# Recognition of a DUF86 domain-containing protein by a helical minibinder

A helical histidine was the most distinctive residue of this site on a DUF86 domain-containing protein, since both the backbone and the side chains of the starting minibinder gathered around it. Beside it lay an aromatic and aliphatic surface, bordered by charged residues and a short loop. All structures and effects described here were predicted by computation, and none was tested by experiment.

Target sequence: MNPFEKDKIVNLFKEFGEAVSKLKSLSMCEKKMFLSSFEKIDSAKYNFIVAIEAAIDICNHIISKERLGAPKDYAEVFKVMHKAGVFPSQFLESLVQMAKFRNLLVHLYWKVNDEMVYDILQKNLVDFDKFENYMKIYLRVYLHERSAHQSLYHSTRNRI

Starting binder, 63 residues: METFDEMIATMDPEEAAVAKFMALYRRKKGFPKAEELDDKFFKALDDGDEEEVEKIYQELEKL

This is the structural model for those sequences.
């Protein structure tokens, strides 16, 4: 199962994708129907937290493996990934707002405006797709580099 | 084991351009100019400006 925690990062992307899929389903609901359903509102809030935390866990996995630093909060996690070249500064701004939204949901859950939740469902789910695409491309590049390095190392050692 | 070219061949053209840029950026990220080129690269990609994408890639390569 090594050289890496293949099942761990795969499971993180699965958890992320499942939460995003549920948010997309909720986004198809008309505004009046959404705002009249406590169950839909709570499901959206919960799945936003899950999706954003899974995104952070994916980033932290890579930050740990590449020893890119020790970020102290979610916004700093995304800044580290931007510095690594995963996404542009314009998209970093979107991810920082996503971290702020997660903080509102966690610390002020019952005070978060339901219309705000609905607006984010309509406007910002594309950001999750962009995040996943950038991270998957980056991860393929990173893992390919490590495989090439390890292959060269083994070839050198076998020359006895 | 999959070569870099084999990996790139499995991607659509936009994804392949991003992957090639990311691979080069990882070798150049210690240069202050590289971060500026990163933002310009993604802007040019979003604009569909293939000449600018290639120019930026070559500029990064020279660092």
């Amino acid at each position: 199962m090594n050289p890496f925690e293949k099942d761990k990062i795969v499971n993180l992307f699965k958890e992320f994708g499942e939460a995003v899929s549920k948010l997309k389903s909720l986004s198809m609901c008309e505004k009046k129907m959404f705002l009249s359903s406590f169950e839909k509102i709570d499901s959206a809030k919960y799945n936003f937290i899950v999706a954003i935390e899974a995104a952070i866990d994916i980033c932290n996995h890579i930050i740990s493996k590449e020893r890119l630093g020790a970020p102290k909060d979610y916004a700093e996690v995304f800044k580290v990934m931007h510095k690594a070249g995963v996404f542009p500064s314009q998209f970093l701004e979107s991810l920082v707002q996503m971290a702020k939204f997660r903080n509102l949901l966690v610390h002020l859950y019952w005070k978060v405006n339901d219309e705000m939740v609905y607006d984010i469902l309509q406007k910002n789910l594309v950001d999750f797709d962009k995040f996943e695409n950038y991270m998957k491309i980056y991860l393929r590049v990173y893992l390919h580099e490590r495989s090439a390095h390890q292959s060269l190392y083994h070839s050198t050692r076998n020359r006895i | 084991m999959e070569t870099f070219d084999e990996m790139i061949a499995t991607m659509d053209p936009e994804e392949a351009a991003v992957a090639k840029f990311m691979a080069l950026y990882r070798r150049k990220k210690g240069f202050p100019k590289a971060e500026e080129l990163d933002d310009k690269f993604f802007k040019a990609l979003d604009d569909g400006d293939e000449e600018e994408v290639e120019k930026i890639y070559q500029e990064l390569e020279k660092l």

Each design was made from the best one so far, called the reference, and compared with it. Substitutions always refer to the binder.

## 1. F4->Y and M22->Q

F4 lay against the target's H144 and hydrogen-bonded to it through the backbone, while M22 rested on target V86, I137 and Y138. Predicted affinity for the pair was compromised.

Y4 preserved the contacts of F4. Q22 formed hydrogen bonds with the target at V86 and Y138 but left I137. An amide may have been poor compensation for nonpolar contact, and the starting binder remained the reference.

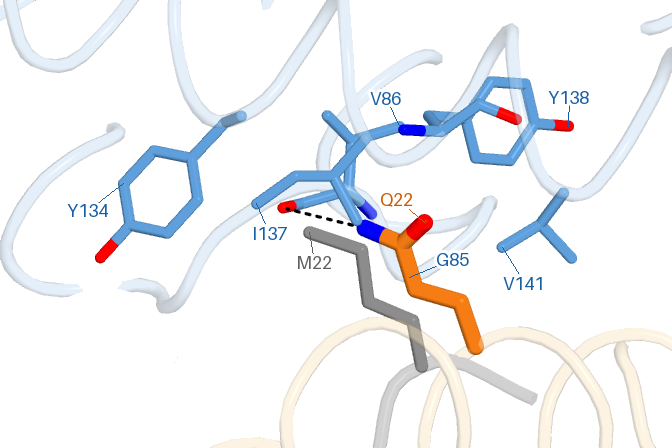
M22->Q is shown near target V86, I137 and Y138, with the old side chain gray, the new one orange and target residues blue. The close-ups each come from a single predicted structure, whose polar contacts are dashed; the text counts only contacts that most of the models share.

## 2. Y25->Q and R26->Y

Y25 covered target A84 and G85 and hydrogen-bonded to the K83 backbone. R26 formed salt bridges with target E66 and E145 and a hydrogen bond with Y138. The substitutions weakened predicted binding.

Q25 only grazed G85, and Y26 lay against Y142 and E145 without a charge to offer. Binder R27 took over a salt bridge to E145, apparently too little to offset these losses.

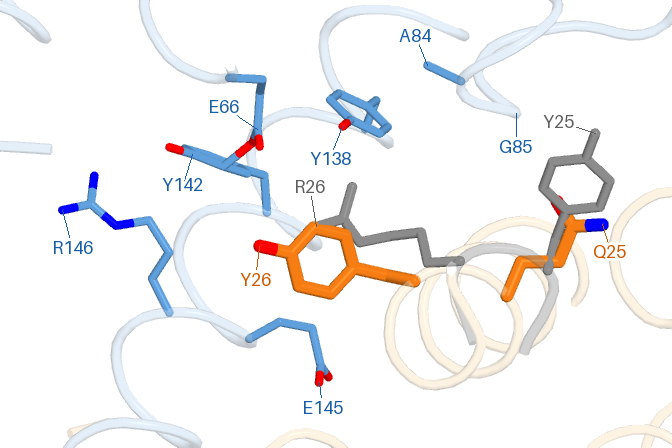
Y25->Q and R26->Y are shown with target E66, A84, G85, Y138 and E145.

## 3. M7->D and M11->D

M7 touched target R140, V141 and H144, and M11 also leaned on R140. The modelled complex was likely far looser than that of the reference.

The variant could not be placed reliably on the target. Although aspartate can pair with arginine, these short, charged side chains probably could not replace the nonpolar cover of the methionines.

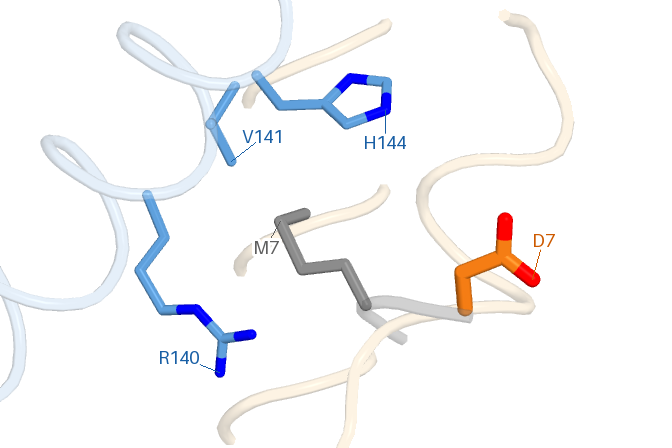
M7->D is overlaid on the reference pose beside target R140, V141 and H144.

## 4. D38->K and D46->E

In the third helix, D38 only brushed target H82, G85, F87 and P88, and D46 made no lasting contact. So edited, the binder was predicted to bind more strongly, and it became the reference.

K38 reached H82 and G85, hydrogen-bonding to both the side chain and backbone of H82. E46 stayed out of the interface. Greater reach or the removal of an acid at position 38 was the likelier cause, though neither substitution was tried alone.

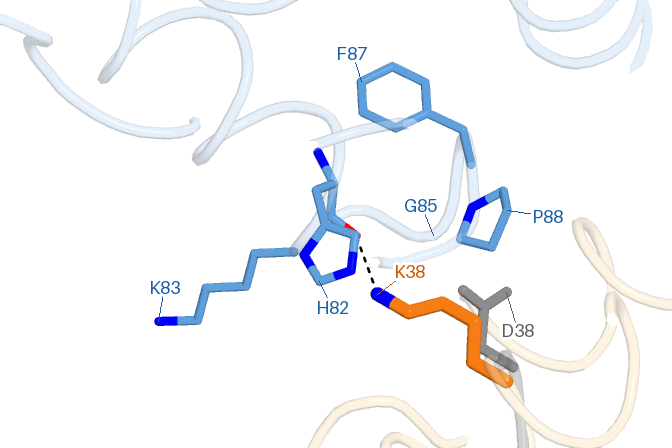
D38->K is shown with target H82, G85, F87 and P88.

## 5. V18->R and F42->D

V18 touched target I137, while F42 sat against F87, P88 and Y134. Predicted affinity was severely compromised.

R18 shifted to Y134, and D42 retained only P88. Nearby, binder D39 lost its hydrogen bond to the backbone of target S89. Replacing a ring with a carboxylate on a hydrophobic patch seemed the more damaging change.

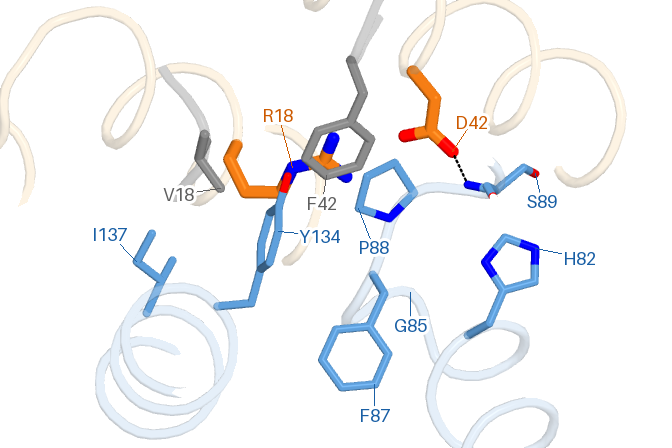
V18->R and F42->D are shown with target F87, P88, Y134 and I137.

## 6. F42->D and V53->A

The same replacement of F42, the partner of target F87, P88 and Y134, was combined with one at V53, away from the interface. The pair sharply reduced predicted affinity.

D42 again touched only P88, A53 touched no target residue, and binder M22, Y25 and K38 each lost some contact. A large loss with a different accompanying substitution pointed to D42 as the common cause.

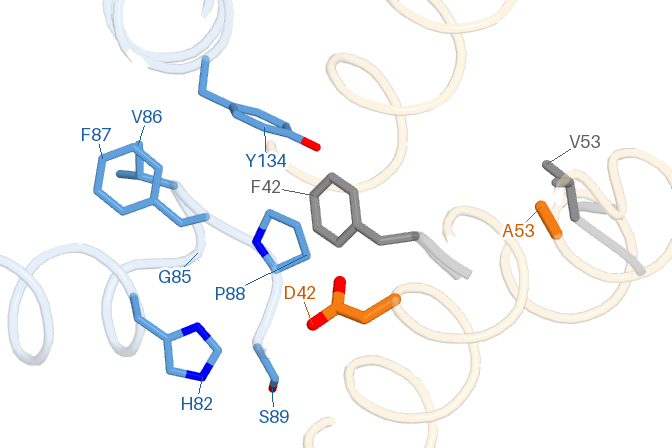
F42->D, from the design also carrying V53->A, is shown with target F87, P88 and Y134.

## 7. F4->E and Y25->R

Both positions held rings, F4 against target H144 and Y25 over A84 and G85. The complex was predicted to be much looser than the reference.

No dependable binding geometry emerged. Flexible, charged side chains were plausibly poor replacements for flat surfaces, but the loss could not be divided between them.

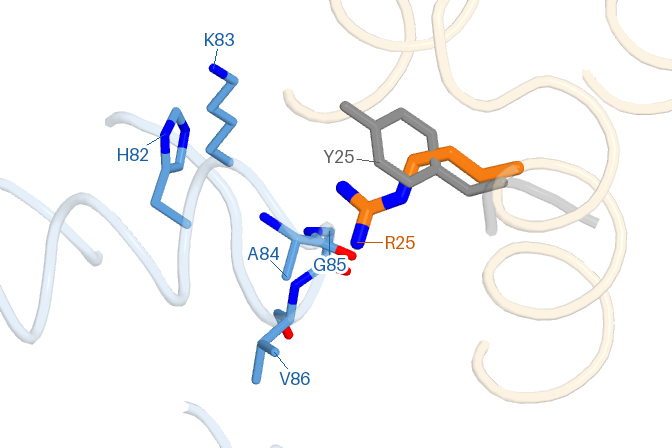
Y25->R is overlaid on the reference pose near target K83, A84 and G85.

## 8. M22->I and F42->Y

In the reference, M22 contacted target V86, Y134, I137 and Y138, and F42 contacted F87, P88 and Y134. With these substitutions the binder was expected to bind far more strongly, and both were carried forward.

I22 settled against Y138 and V141, and binder M11 gained contact with I137. Y42 kept the ring contacts while adding hydrogen bonds to the backbone of G85 and V86. Its hydroxyl probably satisfied exposed polar groups in that loop, although the branched, nonpolar I22 may have shared in the gain.

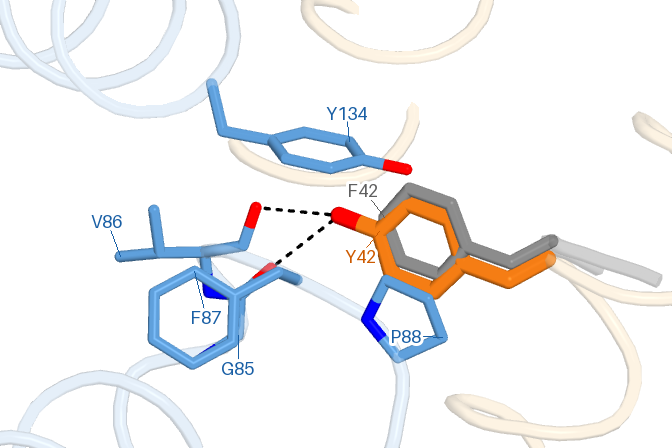
F42->Y is shown with target G85, V86, F87, P88 and Y134.

## 9. Y25->F and Y42->H

Both tyrosines hydrogen-bonded to the target backbone, Y25 at K83 and Y42 at G85 and V86. Predicted affinity was essentially unaltered, and the reference stood.

F25 still covered A84 and G85, and H42 touched P88 and Y134, but those hydrogen bonds were gone. Rings evidently sufficed here, which cautioned against crediting the previous gain to the Y42 hydroxyl alone.

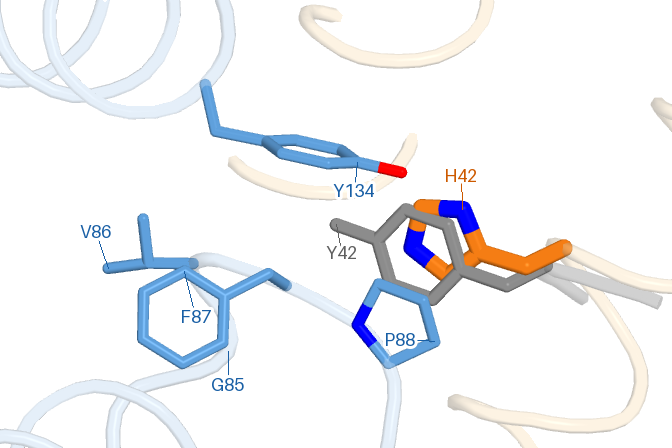
Y42->H is shown with target G85, V86, F87, P88 and Y134.

## 10. M1->H and E2->I

At the binder's amino terminus, M1 touched target S147 and A148, and the E2 backbone hydrogen-bonded to H144. The substitutions left predicted affinity about the same and were not retained.

H1 moved to S151, and I2 kept the hydrogen bond, as might be expected of an interaction made by the main chain.

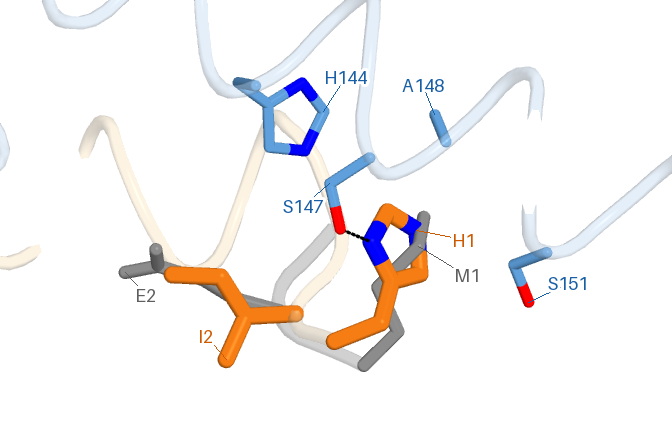
M1->H and E2->I are shown with target H144, S147, A148 and S151.

## 11. F4->Q and Y42->S

F4 met target H144 at one end of the site, and Y42 met the G85 to P88 loop and Y134 at the other. The modelled complex was likely far looser than the reference.

Its arrangement was too uncertain to assign contacts. Small or polar replacements presumably left these surfaces uncovered, and either change could have dominated.

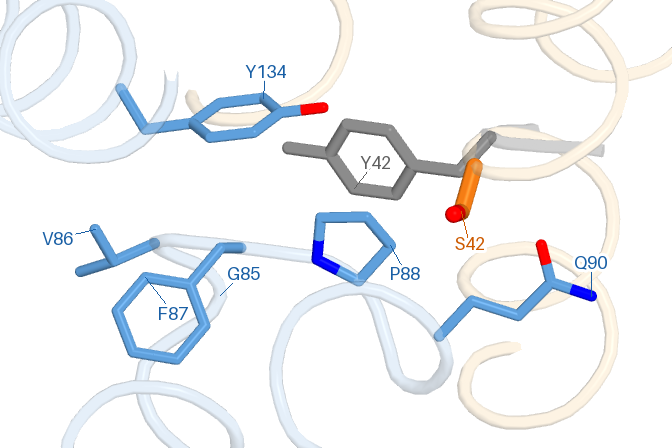
Y42->S is shown with target G85, V86, F87, P88 and Y134.

## 12. E35->Q and K38->M

E35 had only marginal contact with target K83, while K38 lay along H82 and G85 and hydrogen-bonded to the H82 backbone. The edited binder was predicted to bind about as strongly, so the reference was kept.

Q35 remained peripheral, and M38 preserved contact with H82 and G85 without the hydrogen bond. A long, flexible side chain thus seemed more important at position 38 than a positive charge.

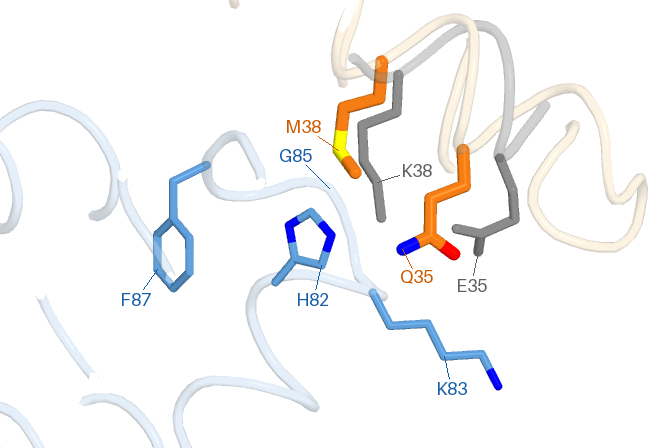
E35->Q and K38->M are shown with target H82, K83, G85 and F87.

## 13. E2->I and V18->R

E2 held target H144 through its backbone, and V18 touched I137. Predicted affinity was improved, and this design became the reference.

I2 kept the backbone bond. R18 extended along Y134 and I137 and hydrogen-bonded to N133, as binder E15 now did too. Arginine offers a nonpolar stem and a polar tip, which suited this edge of the site. Since E2->I had belonged to a neutral pair in design 10, R18 was the likelier contributor; in design 5, D42 may have masked it.

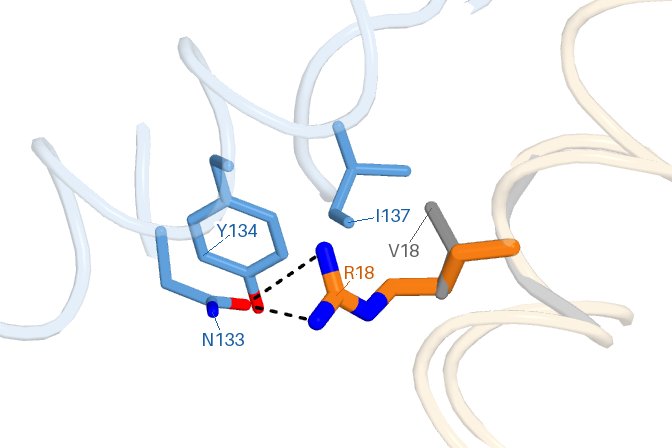
V18->R is shown with target N133, Y134 and I137.

## 14. F4->Y and D39->E

F4 lay against target H144, and D39 hydrogen-bonded to the side chain and backbone of S89. The substitutions had little effect on predicted affinity and were set aside.

Y4 behaved like F4. The longer E39 kept the bonds to S89 and reached H82, but an extra hydrogen bond at the rim may have been worth little in competition with water.

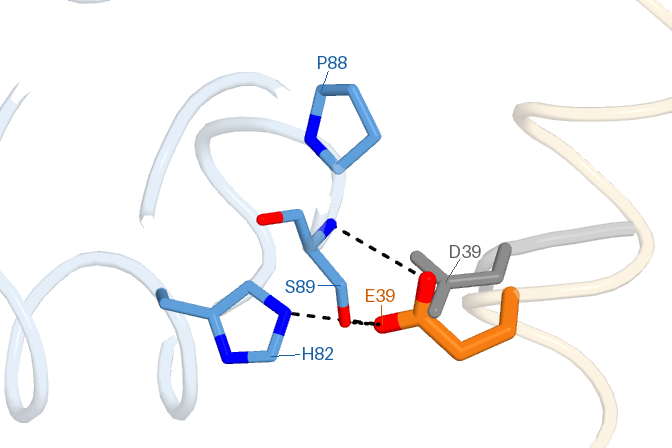
D39->E is shown with target H82, P88 and S89.

## 15. I2->E and Y25->F

The I2 backbone bonded to target H144, and Y25 covered A84 and G85 while bonding to the K83 backbone. The modelled complex was likely no different in strength from the reference, which stood.

E2 gained a salt bridge with R140 as binder T10 lost its hydrogen bond to that residue. F25 kept the ring contacts, again suggesting that the hydroxyl at position 25 was dispensable.

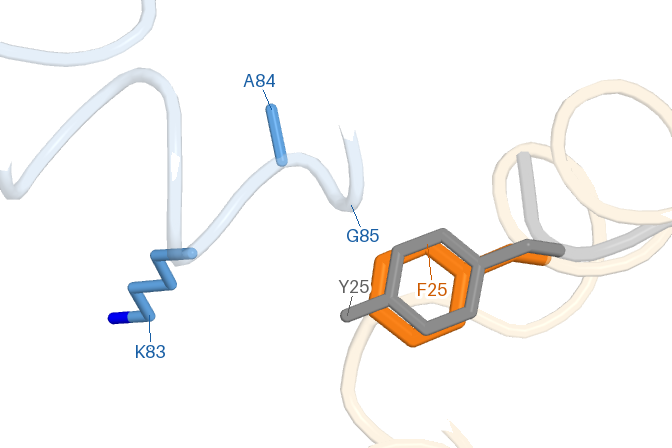
Y25->F is shown with target K83, A84 and G85.

## 16. R26->K and Y42->H

R26 paired with target E66 and E145, hydrogen-bonded to Y138 and touched Y142. Y42 lay against F87 and P88 and bonded to the G85 and V86 backbone. So edited, the binder was expected to bind far less strongly.

K26 kept the salt bridges but lost Y138 and Y142, while H42 lost the backbone bonds. Because H42 had been tolerated in design 9, suspicion fell on lysine, which lacks the flat guanidinium group of arginine. The reference had changed since then, however, so the attribution remained tentative.

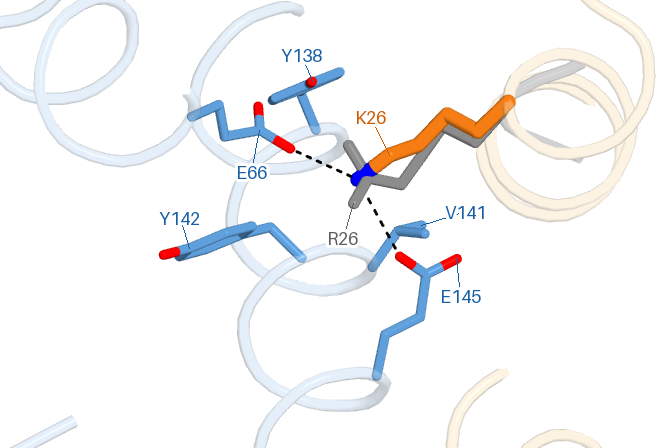
R26->K is shown with target E66, Y138, Y142 and E145.

## 17. M7->L and K38->Y

M7 touched target R140, V141 and H144, and K38 engaged H82. Predicted affinity was compromised.

L7 no longer reached V141. Y38 hydrogen-bonded to the backbone of G85, V86 and F87, while binder Y42 lost its own bonds to that loop. The two tyrosines may have competed for the same partners, leaving little to offset the contact lost at position 7.

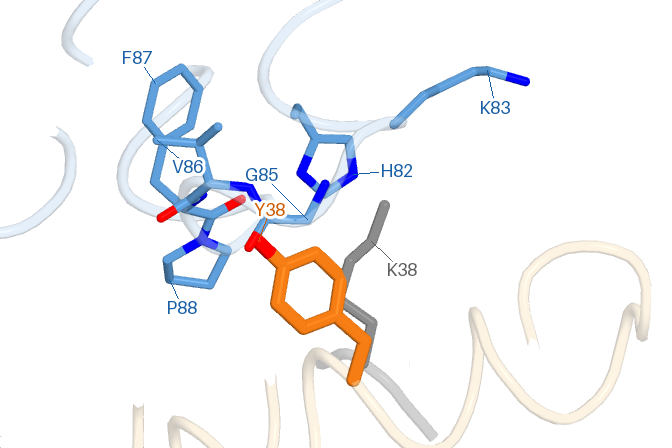
K38->Y is shown with target H82, G85, V86 and F87.

## 18. I2->Y and Y42->V

I2 contributed a backbone bond to target H144, and Y42 spanned the loop from G85 to P88. The substitutions greatly lowered predicted affinity.

The binder's position on the target became uncertain. Valine is nonpolar but probably too short to replace the ring, consistent with the losses accompanying aspartate and serine there. A contribution from Y2 could not be excluded.

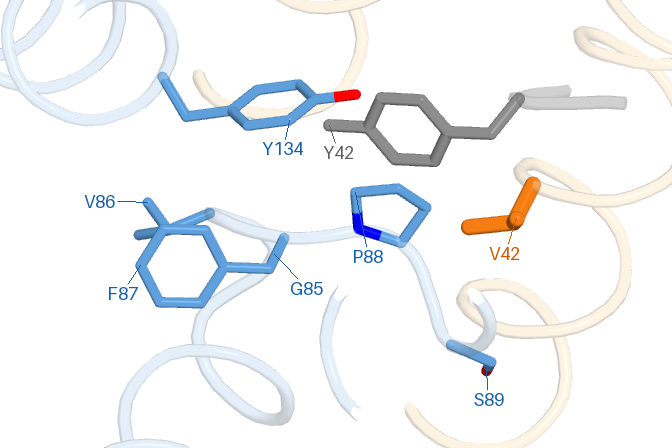
Y42->V is shown with target G85, V86, F87, P88 and Y134.

## 19. F4->Y and A19->V

F4 lay against target H144 and bonded to it through the backbone, while A19 just skimmed I137 and V141. The complex was predicted to be looser than the reference.

V19 made contact with V141, but binder M7 and M11 lost V141 and I137, respectively, and the backbone bonds from positions 2 and 4 to H144 disappeared. As Y4 had been tolerated in design 14, the bulkier V19 may have displaced the amino-terminal segment.

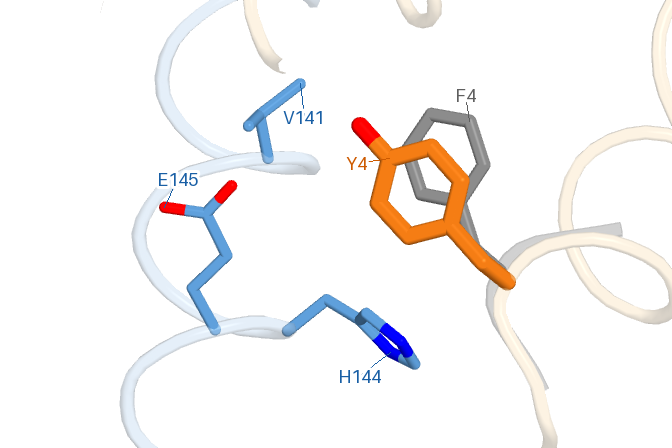
F4->Y is shown with target V141, H144 and E145.

## What the target favored

Design 13 was the best overall and was predicted to bind far more strongly than the starting binder. It carried E2->I, V18->R, M22->I, D38->K, F42->Y and D46->E.

Final binder: MITFDEMIATMDPEEAARAKFIALYRRKKGFPKAEELKDKFYKALEDGDEEEVEKIYQELEKL

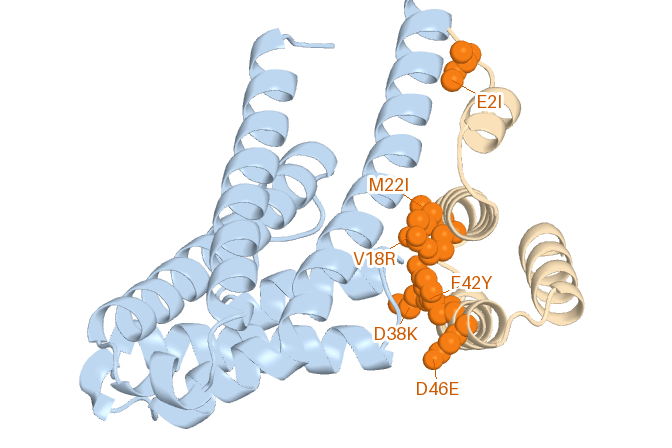
The final complex is shown with the target pale blue, the binder pale orange and side chains that differ from the start as orange spheres.

The predictions favored rings at binder position 42 against target F87 and P88, position 25 over A84 and G85, and position 4 against H144. Tyrosine served best at 42, while phenylalanine and tyrosine both appeared acceptable at 4 and 25. Nonpolar side chains suited the surface around target I137, Y138, R140 and V141, with methionine at binder positions 7 and 11, isoleucine at 22 and a small residue at 19.

At the margins, the models favored arginine at 26 for target E66, E145 and Y138, arginine at 18 for N133, a long flexible residue at 38 for H82, and an acid at 39 for S89. Since substitutions came in pairs, these preferences were inferences. They argued against replacing the rings with small or charged residues, putting acids in place of the methionines at 7 and 11, relying on charge alone at 26, and adding bulk that disturbed neighboring contacts.